A nanobody against human ENPP4, mutant by mutant

Our starting design was a nanobody that sat against human ENPP4 (UniProt Q9Y6X5) using its CDR3 loop, its CDR2 and some neighbouring framework. Every structure and binding effect here was computed rather than measured, and could be mistaken.

The target sequence: LPPKLLLVSFDGFRADYLKNYEFPHLQNFIKEGVLVEHVKNVFITKTFPNHYSIVTGLYEESHGIVANSMYDAVTKKHFSDSNDKDPFWWNEAVPIWVTNQLQENRSSAAAMWPGTDVPIHDTISSYFMNYNSSVSFEERLNNITMWLNNSNPPVTFATLYWEEPDASGHKYGPEDKENMSRVLKKIDDLIGDLVQRLKMLGLWENLNVIITSDHGMTQCSQDRLINLDSCIDHSYYTLIDLSPVAAILPKINRTEVYNKLKNCSPHMNVYLKEDIPNRFYYQHNDRIQPIILVADEGWTIVLNESSQKLGDHGYDNSLPSMHPFLAAHGPAFHKGYKHSTINIVDIYPMMCHILGLKPHPNNGTFGHTKCLLVDQWCI

The starting nanobody: EVQLVESGGGLVQPGGSLRLSCAASGFTFDDYAMSWVRQAPGKGLEWVAHIWQSGSEKYYVDSVKGRFTISRDNAKKSLYLQMNSLRAEDTAVYYCARESYNWVIGFSWDHRGQGTLVTVSS

Here is the predicted structure of the unmutated complex.
């Protein structure tokens, strides 16, 4: 039988939620599989860049999805929620579902993952749902399990994406124990439903399942705002992205814009593109703007005096609050093994190994994840 | 065009009650979770209550639990906030807000009305 893999993301699932809240279903999943307690994600710690890094093994500067809002200086194109399906944005890399379904006698399926409803290199996922946040988890689960069970050629790689706990983390903040506990209990119930459905359909024993996330969440406050309008006139720049990493395209001399911004707040770092710290791997792409502003954890860059969010992400990827986790279960994985940390880009070469795919050039290190796998010698 | 029009605010004594209403138009009301948010004088916005599309689940900030009740009537495209046992600290402009989540933009209250003022004082 060909190896099969289901990749599941619960958006905004902060790693330390696992130790601070109860997850009976997820804990049972981990007990029979593996856990990576922290996944060091890519900067910026936003949804689209990190989901694409998982499936390409590349840093953002290399795969070209450098933020949730982007401007490409060469083509003058702007990435937005109305223009996120243009293949132009996605074609700087080859995601695993494309590589997978181009193999003889294989197909790929997607119950929503950033990019799976886009024809990347003229190839769209063999089965997919267009993104629609109104579609229930149950309906997404129904579609993905139907495709895994009934497709010819067989679906060997599948994705399942869910918006929580990210949406609620933004609304309540991660420090709201009561509301976050309720939300996380619902997510654990959804994980229980997932496992039970796979068992009932006879898929559980031969399917590899990875449950992960793209980033965490940190607490914000109306007392921690950085108002750009206090420091610089809008006429001096074009704003490509705002918070917590602002992307600034100068309309006047770049040095003049930088000088107006550098003393704006002690709670914000201002970088010329060439001065962005090397550890971010966030410099060598034309979509990265000439000036970026990086707020300190829990601070919000605004154009007015208020923010609508109590939790946010996008901050420095060294912050533990920005890190998700990874859990996995299936024939490829050990049972009851815990691992402390991997890089999010390491997931791609591991998935390629499980599926018997030749990985494209990437930034992942297979050695970092080989201890999770039963077919690898871990020393 | 999305419209949300709040009403029902006014002056009330501590311990009193008010019922806020919000009339929605220009969108499919049943498809959206809704919130009440408020802004006290000189303060930022505070989320107060949230209700799911069907009305089946309701959530509140701790300071109003047991005193406020959110509800909706999808046939009338209306959102409500019943406020009982009002306190001086409930004085604020109250906004009806539509919740939106898009994986590119994230979570937001993408539309809100002009607000209705509630003043609690003796």
């Amino acid at each position: 039988l060909p190896p099969k893999l289901l990749l599941v993301s619960f958006d905004g699932f902060r790693a330390d939620y696992l130790k601070n809240y109860e997850f009976p279903h997820l804990q049972n999943f981990i007990k029979e599989g593996v856990l990576v307690e922290h996944v060091k994600n890519v900067f910026i710690t936003k949804t689209f860049p990190n989901h694409y890094s998982i499936v390409t093994g590349l840093y953002e500067e290399s795969h070209g999805i450098v933020a949730n809002s982007m401007y490409d200086a060469v083509t003058k194109k702007h990435f937005s929620d109305s223009n996120d399906k243009d293949p132009f944005w996605w074609n700087e890399a080859v995601p695993i579902w494309v590589t997978n379904q181009l193999q003889e006698n294989r197909s790929s399926a997607a119950a929503m993952w950033p990019g799976t409803d886009v024809p990347i290199h003229d190839t769209i996922s063999s089965y997919f749902m267009n993104y629609n946040s109104s579609v229930s988890f149950e309906e997404r689960l129904n579609n993905i399990t139907m495709w895994l069970n009934n497709s010819n050629p067989p679906v060997t790689f599948a994705t399942l994406y869910w918006e929580e706990p990210d949406a609620s983390g933004h609304k309540y903040g991660p420090e709201d124990k009561e509301n976050m506990s309720r939300v996380l209990k619902k997510i654990d119930d959804l994980i229980g439903d997932l496992v039970q459905r796979l068992k009932m359909l006879g898929l559980w024993e031969n399917l590899n399942v990875i449950i992960t996330s793209d980033h965490g969440m940190t607490q914000c406050s109306q007392d921690r705002l950085i108002n750009l309008d206090s420091c610089i006139d809008h006429s001096y720049y074009t704003l490509i992205d705002l918070s917590p990493v602002a992307a600034i395209l100068p309309k006047i001399n770049r040095t003049e814009v930088y000088n107006k911004l550098k003393n704006c707040s002690p709670h914000m770092n201002v970088y010329l593109k060439e001065d962005i710290p090397n550890r971010f791997y966030y410099q060598h792409n034309d979509r990265i703007q000439p000036i970026i502003l990086v707020a300190d954890e829990g601070w919000t860059i605004v154009l007015n005096e208020s923010s609508q969010k109590l939790g946010d992400h996008g901050y420095d990827n060294s912050l533990p609050s920005m890190h998700p986790f990874l859990a996995a279960h299936g024939p490829a994985f050990h049972k009851g093994y815990k691992h402390s940390t991997i890089n999010i880009v390491d997931i791609y070469p591991m998935m390629c190994h499980i599926l018997g795919l030749k990985p494209h050039p990437n930034n992942g290190t297979f050695g970092h994840t080989k201890c999770l796998l039963v077919d690898q010698w871990c020393i | 065009e999305v419209q949300l029009v709040e009403s029902g605010g006014g002056l009330v004594q501590p311990g009193g009650s008010l019922r806020l209403s919000c009339a929605a138009s220009g969108f499919t009301f049943d498809d959206y979770a809704m919130s009440w948010v408020r802004q006290a004088p000189g303060k930022g916005l505070e989320w107060v209550a949230h209700i799911w599309q069907s009305g089946s689940e309701k959530y509140y900030v701790d300071s109003v639990k047991g005193r406020f009740t959110i509800s909706r009537d999808n046939a009338k495209k209306s959102l409500y906030l019943q406020m009982n046992s009002l306190r001086a600290e409930d004085t604020a402009v109250y906004y009806c807000a539509r919740e939106s989540y898009n994986w590119v933009i994230g979570f937001s209250w993408d539309h809100r009305g002009q607000g209705t003022l509630v003043t609690v004082s003796s």

I'll number each chain sequentially, without an antibody scheme. In CDR3, Trp103 lay among hydrophobic target residues, with Val104 and Ile105 beside the target's Asp81. The binder's His50 and Glu99 met Lys171 on a target helix, while its Glu57 and Lys65 formed salt bridges with the target's Lys186 and Glu178.

Let's begin with W103M. The binder's tryptophan touched the target's Phe48, Met112, Trp113, Pro114, Tyr131 and Tyr161. The W103M mutant was predicted to bind far worse than the start, and it could not be placed reliably. Methionine is hydrophobic too, but a thin, flexible chain presumably could not cover the same surface as a broad ring.

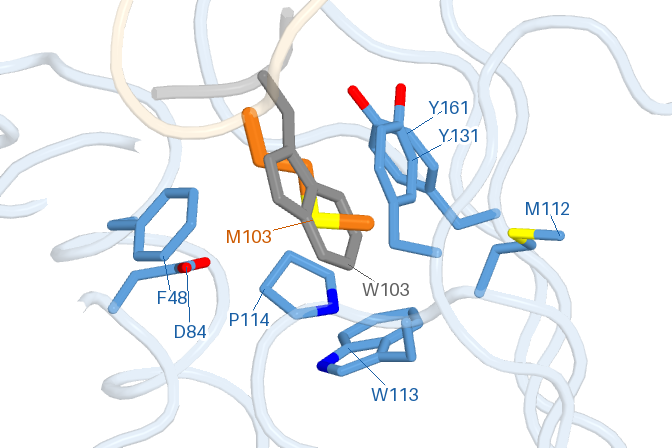
W103M near the target's Phe48, Trp113 and Tyr131, with the old side chain gray, the new one orange and target residues blue. In every panel, a dashed line is a polar contact in that particular model; the text counts only contacts that most of the models share.

I105K changed the CDR3 isoleucine that rested against the target's Asp81. For this mutant, the predicted strength of binding stayed about the same. The lysine formed a salt bridge with Asp81, but contacts shifted elsewhere, and the binder's Lys65 lost its bridge to the target's Glu178. Gains and losses may have cancelled, and the start remained our working design.

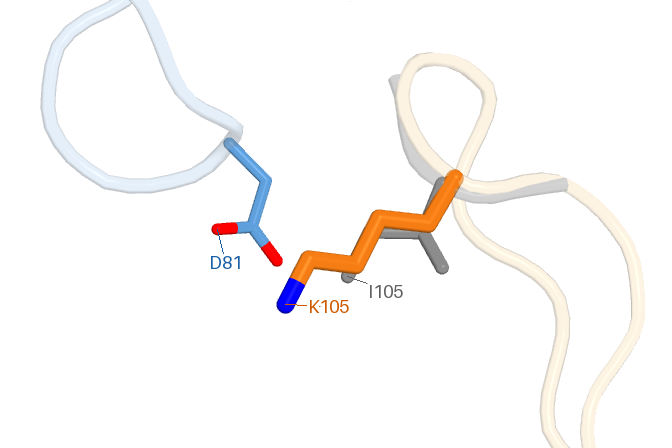
I105K beside the target's Asp81.

I105Q replaced that same isoleucine, next to the target's Asp81, with glutamine. Modelled binding deteriorated versus the working design. There was no trustworthy structure to inspect, but a neutral amide may have given up hydrophobic packing without offering a charge in return.

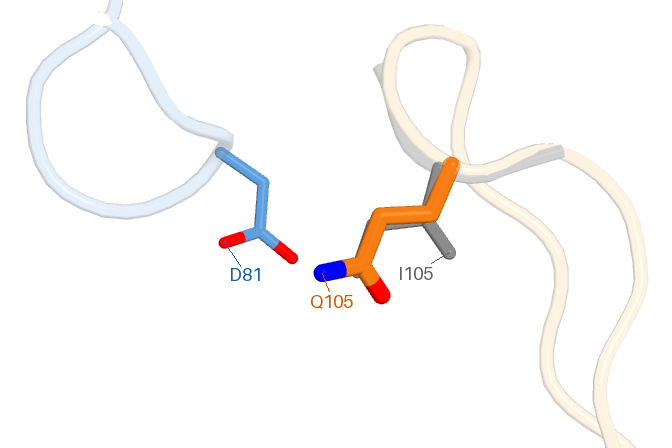
I105Q beside the target's Asp81.

With I105R, arginine took the isoleucine's place against the target's Asp81. This mutant was expected to bind better, and it became the working design. Arg105 kept the packing and added a salt bridge to Asp81, leaving the other contacts intact. A positive charge plausibly suited this acidic neighbour, though lysine had shown that a bridge did not guarantee a gain.

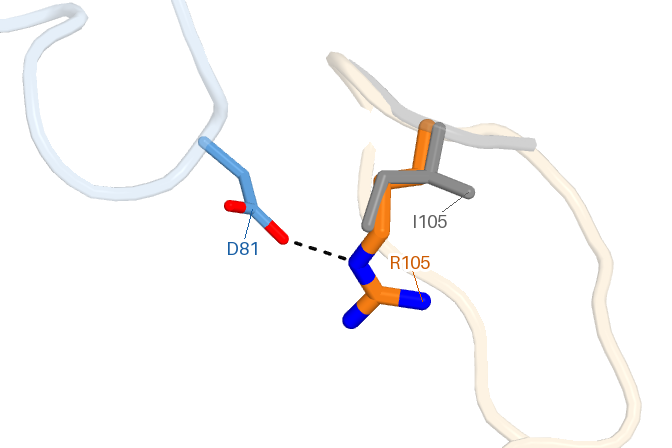
I105R beside the target's Asp81.

K58I/W103F combined two changes. Lys58, in CDR2, only grazed the target's Arg182, whereas Trp103 lay in the target's hydrophobic cluster around Phe48. For this pair, the computed strength of binding shrank sharply, and no dependable arrangement emerged. We can't separate the changes, but the methionine result makes me suspect the smaller ring at position 103.

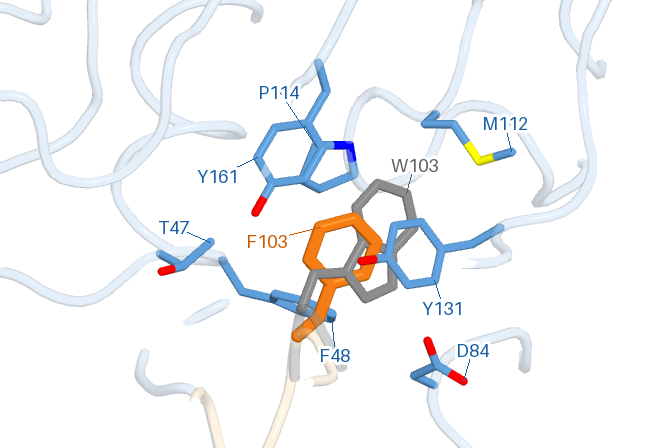
W103F among the target's Phe48, Met112, Pro114, Tyr131 and Tyr161.

Now consider V104Q/W109L, both in CDR3. Val104 touched the target's Phe48, Asp81 and Asp84, with a backbone hydrogen bond to Asn68, and Trp109 just brushed the target's Gln308. Predicted binding weakened relative to the working design. The glutamine hydrogen-bonded to the target's backbone at Asn68, Ser80 and Asp81, and the leucine settled against Gln308, but the binder's Glu57 lost its bridge to the target's Lys186. This mutant alone could not tell us which change was responsible.

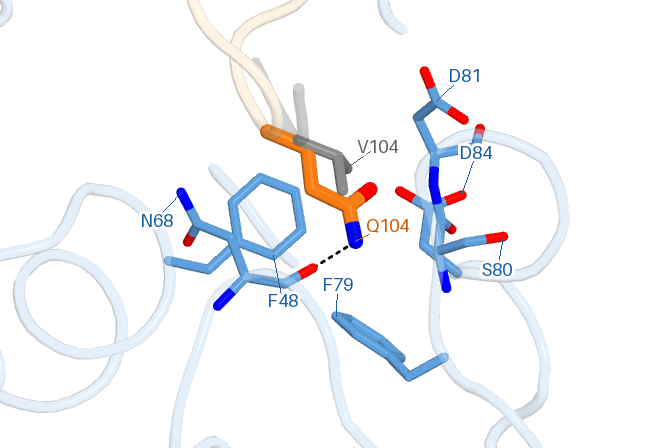
V104Q with the target's Phe48, Asn68, Phe79, Ser80, Asp81 and Asp84.

W109L by itself replaced the tryptophan that lightly touched the target's Gln308. This mutant bound worse than the working design, according to the prediction. The leucine again lay against Gln308, while the binder's His50 lost its hydrogen bond to the target's Lys171, and framework Trp47 traded the target's Tyr172 for Gln308. Perhaps a large aromatic residue at 109 helped position the binder. The leucine could therefore have accounted for the previous loss too.

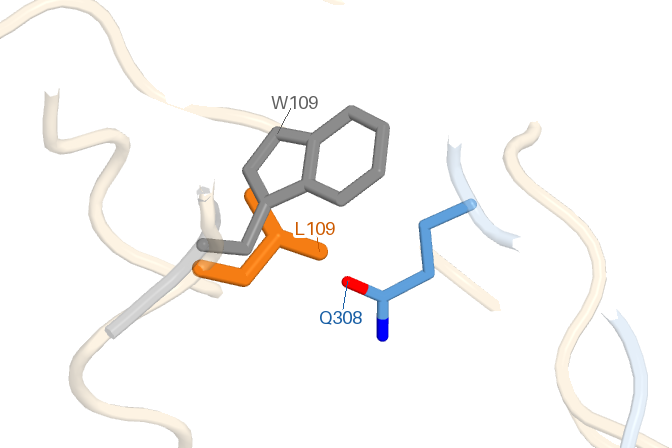
W109L beside the target's Gln308.

V104Q/W109Y changed the valine by the target's Phe48 and Asp81, along with the tryptophan by its Gln308. Here the predicted strength of binding grew slightly, and both changes joined Arg105 in the working design. Gln104 hydrogen-bonded to the target's backbone at Asn68 and Asp81, Tyr109 rested on Gln308, and the backbone of the binder's Trp103 gained a hydrogen bond to the target's Tyr131. An amide suits exposed backbone, and tyrosine preserves an aromatic ring, but neither change can take the credit alone.

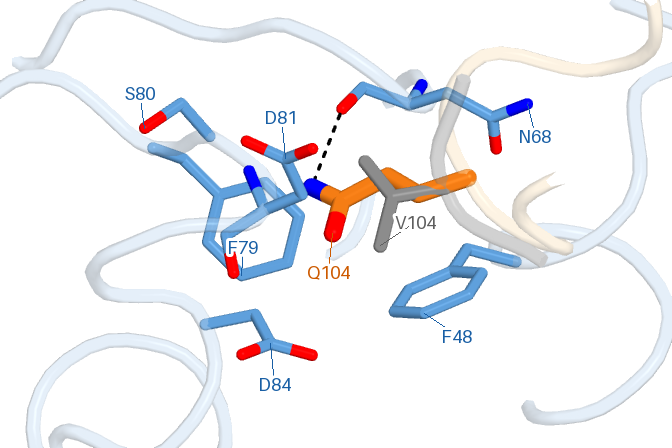
V104Q with the target's Phe48, Asn68, Ser80 and Asp81.

Next came N102E/Y109W. Asn102, in CDR3, made only glancing contact with the target's Asp81 and Tyr131, and Tyr109 leaned on the target's Gln308. Computed binding fell far below that of the working design, with no convincing placement of the nanobody. A glutamate near Asp81 might have been repelled, although the return to tryptophan was not tested separately.

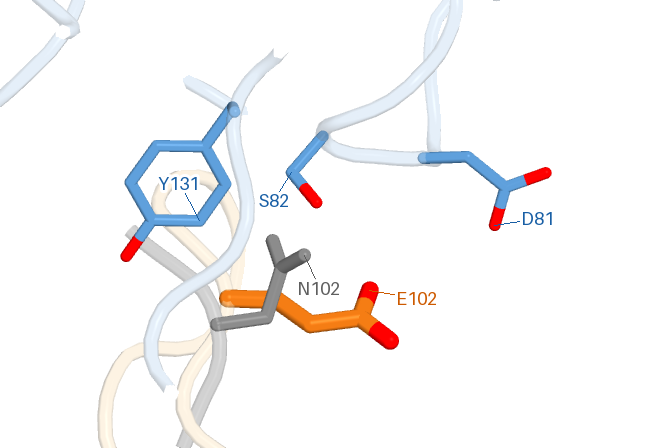
N102E near the target's Asp81, Ser82 and Tyr131.

K58Q changed the CDR2 lysine whose backbone by now hydrogen-bonded to the target's Arg182. The K58Q mutant was predicted to bind about equally well, and it was not carried forward. Glutamine kept the same bond, which probably explains the tolerance, since that contact did not use the side chain.

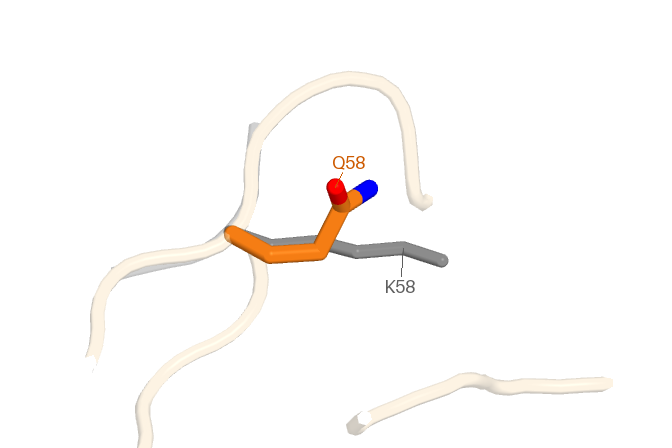
K58Q, with no target residue close enough to be drawn.

H50E replaced the CDR2 histidine that touched and hydrogen-bonded to the target's Lys171. For this mutant, the modelled strength of binding persisted at about the same level, so the working design kept histidine. The glutamate made a salt bridge with Lys171 and a hydrogen bond to the target's Tyr172. Surrounding contacts were reshuffled, however, with the binder's Trp52 leaving the target's Lys186, and that may have offset the benefit.

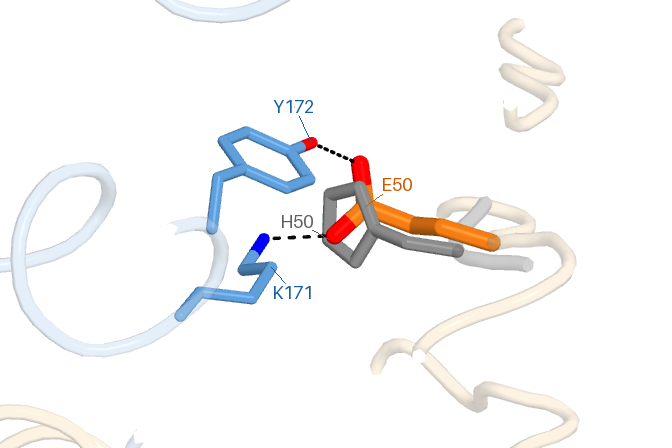
H50E with the target's Lys171 and Tyr172.

H50D put aspartate in place of that histidine against the target's Lys171. Predicted binding improved greatly over the working design, and the change was kept. Asp50 bridged to Lys171, and both touched and hydrogen-bonded to the target's Tyr172. The binder's Trp52 also gained a hydrogen bond to Tyr172 while staying against the target's Lys186. Glutamate had carried the same charge, so the likely difference was reach: the shorter acid seemed to fit with less disturbance to its neighbours.

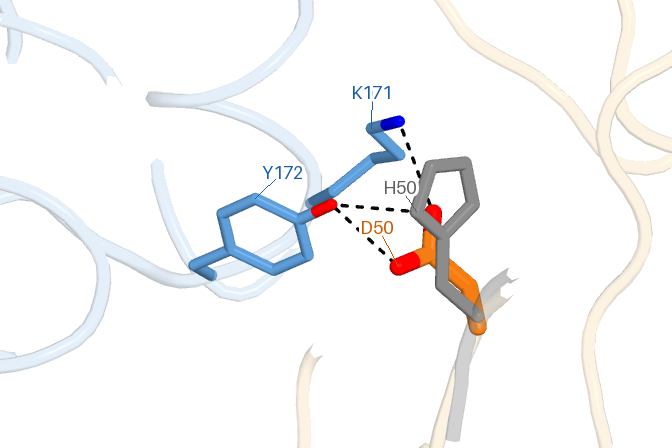
H50D with the target's Lys171 and Tyr172.

D50W exchanged that aspartate, the partner of the target's Lys171 and Tyr172, for tryptophan. This mutant was expected to bind far worse, and its position on the target was uncertain. The change removed the charge and probably put too much bulk into a closely fitted spot.

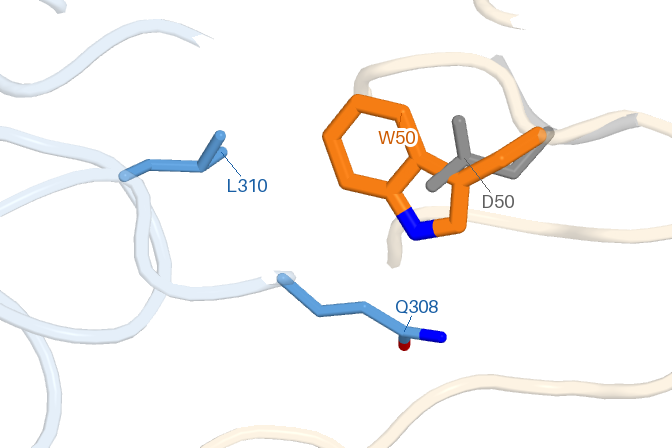
D50W, with the old binder laid onto the new pose and the target's Gln308 and Leu310 drawn.

R105K changed the arginine that formed a salt bridge with the target's Asp81. The computed strength of binding held roughly steady, and the working design kept arginine. Lysine preserved the bridge, although the binder's Gln104 shifted from the target's Ser80 and Asp81 toward Phe79. Either positive residue seemed to serve here. Lysine had earlier only matched isoleucine, and the contacts don't fully explain that difference.

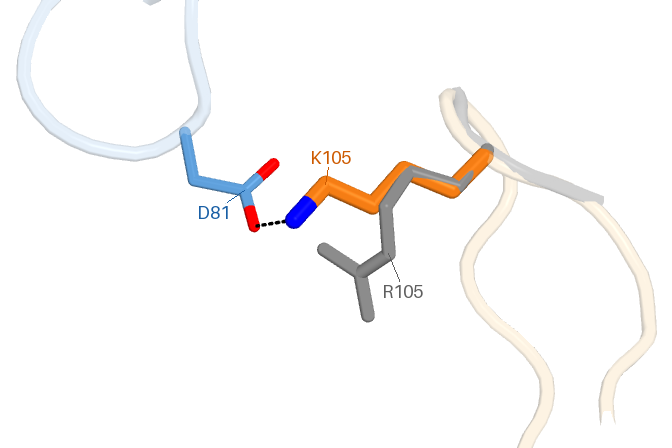
R105K beside the target's Asp81.

So the best design overall carried H50D/V104Q/I105R/W109Y. It was predicted to bind far better than the start, with a confidently modelled interface.

Its sequence: EVQLVESGGGLVQPGGSLRLSCAASGFTFDDYAMSWVRQAPGKGLEWVADIWQSGSEKYYVDSVKGRFTISRDNAKKSLYLQMNSLRAEDTAVYYCARESYNWQRGFSYDHRGQGTLVTVSS

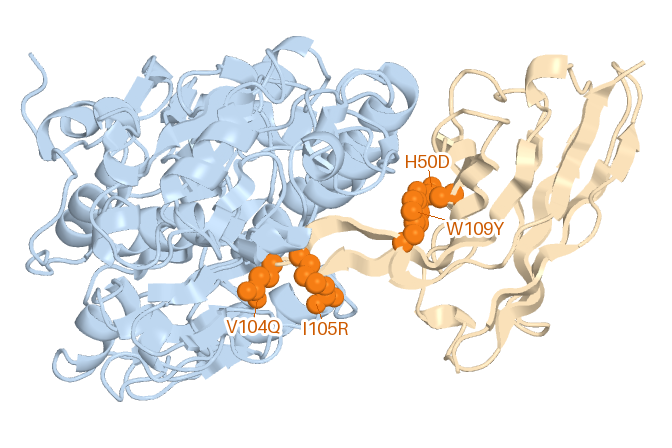
The whole final complex, with the target pale blue, the binder pale orange and the side chains that differ from the start as orange spheres.

What, then, did this target want from a binder? In CDR3, the predictions favored tryptophan at 103, spread across the target's hydrophobic patch around Phe48, Trp113 and Tyr131. They favored a positive residue at 105 facing the target's Asp81, with arginine the better supported choice. Glutamine at 104 and tyrosine at 109 added a little as a pair. In CDR2, they strongly favored a short acid at 50, joining the binder's Glu99 at the target's Lys171 and also engaging Tyr172, while position 58 tolerated glutamine.

The predictions went against smaller side chains at 103, tryptophan at 50, glutamine at 105, leucine at 109 and, less certainly, an acid at 102. Matching charges were favored most when the side chain also had the length and shape to leave the surrounding contacts largely in place.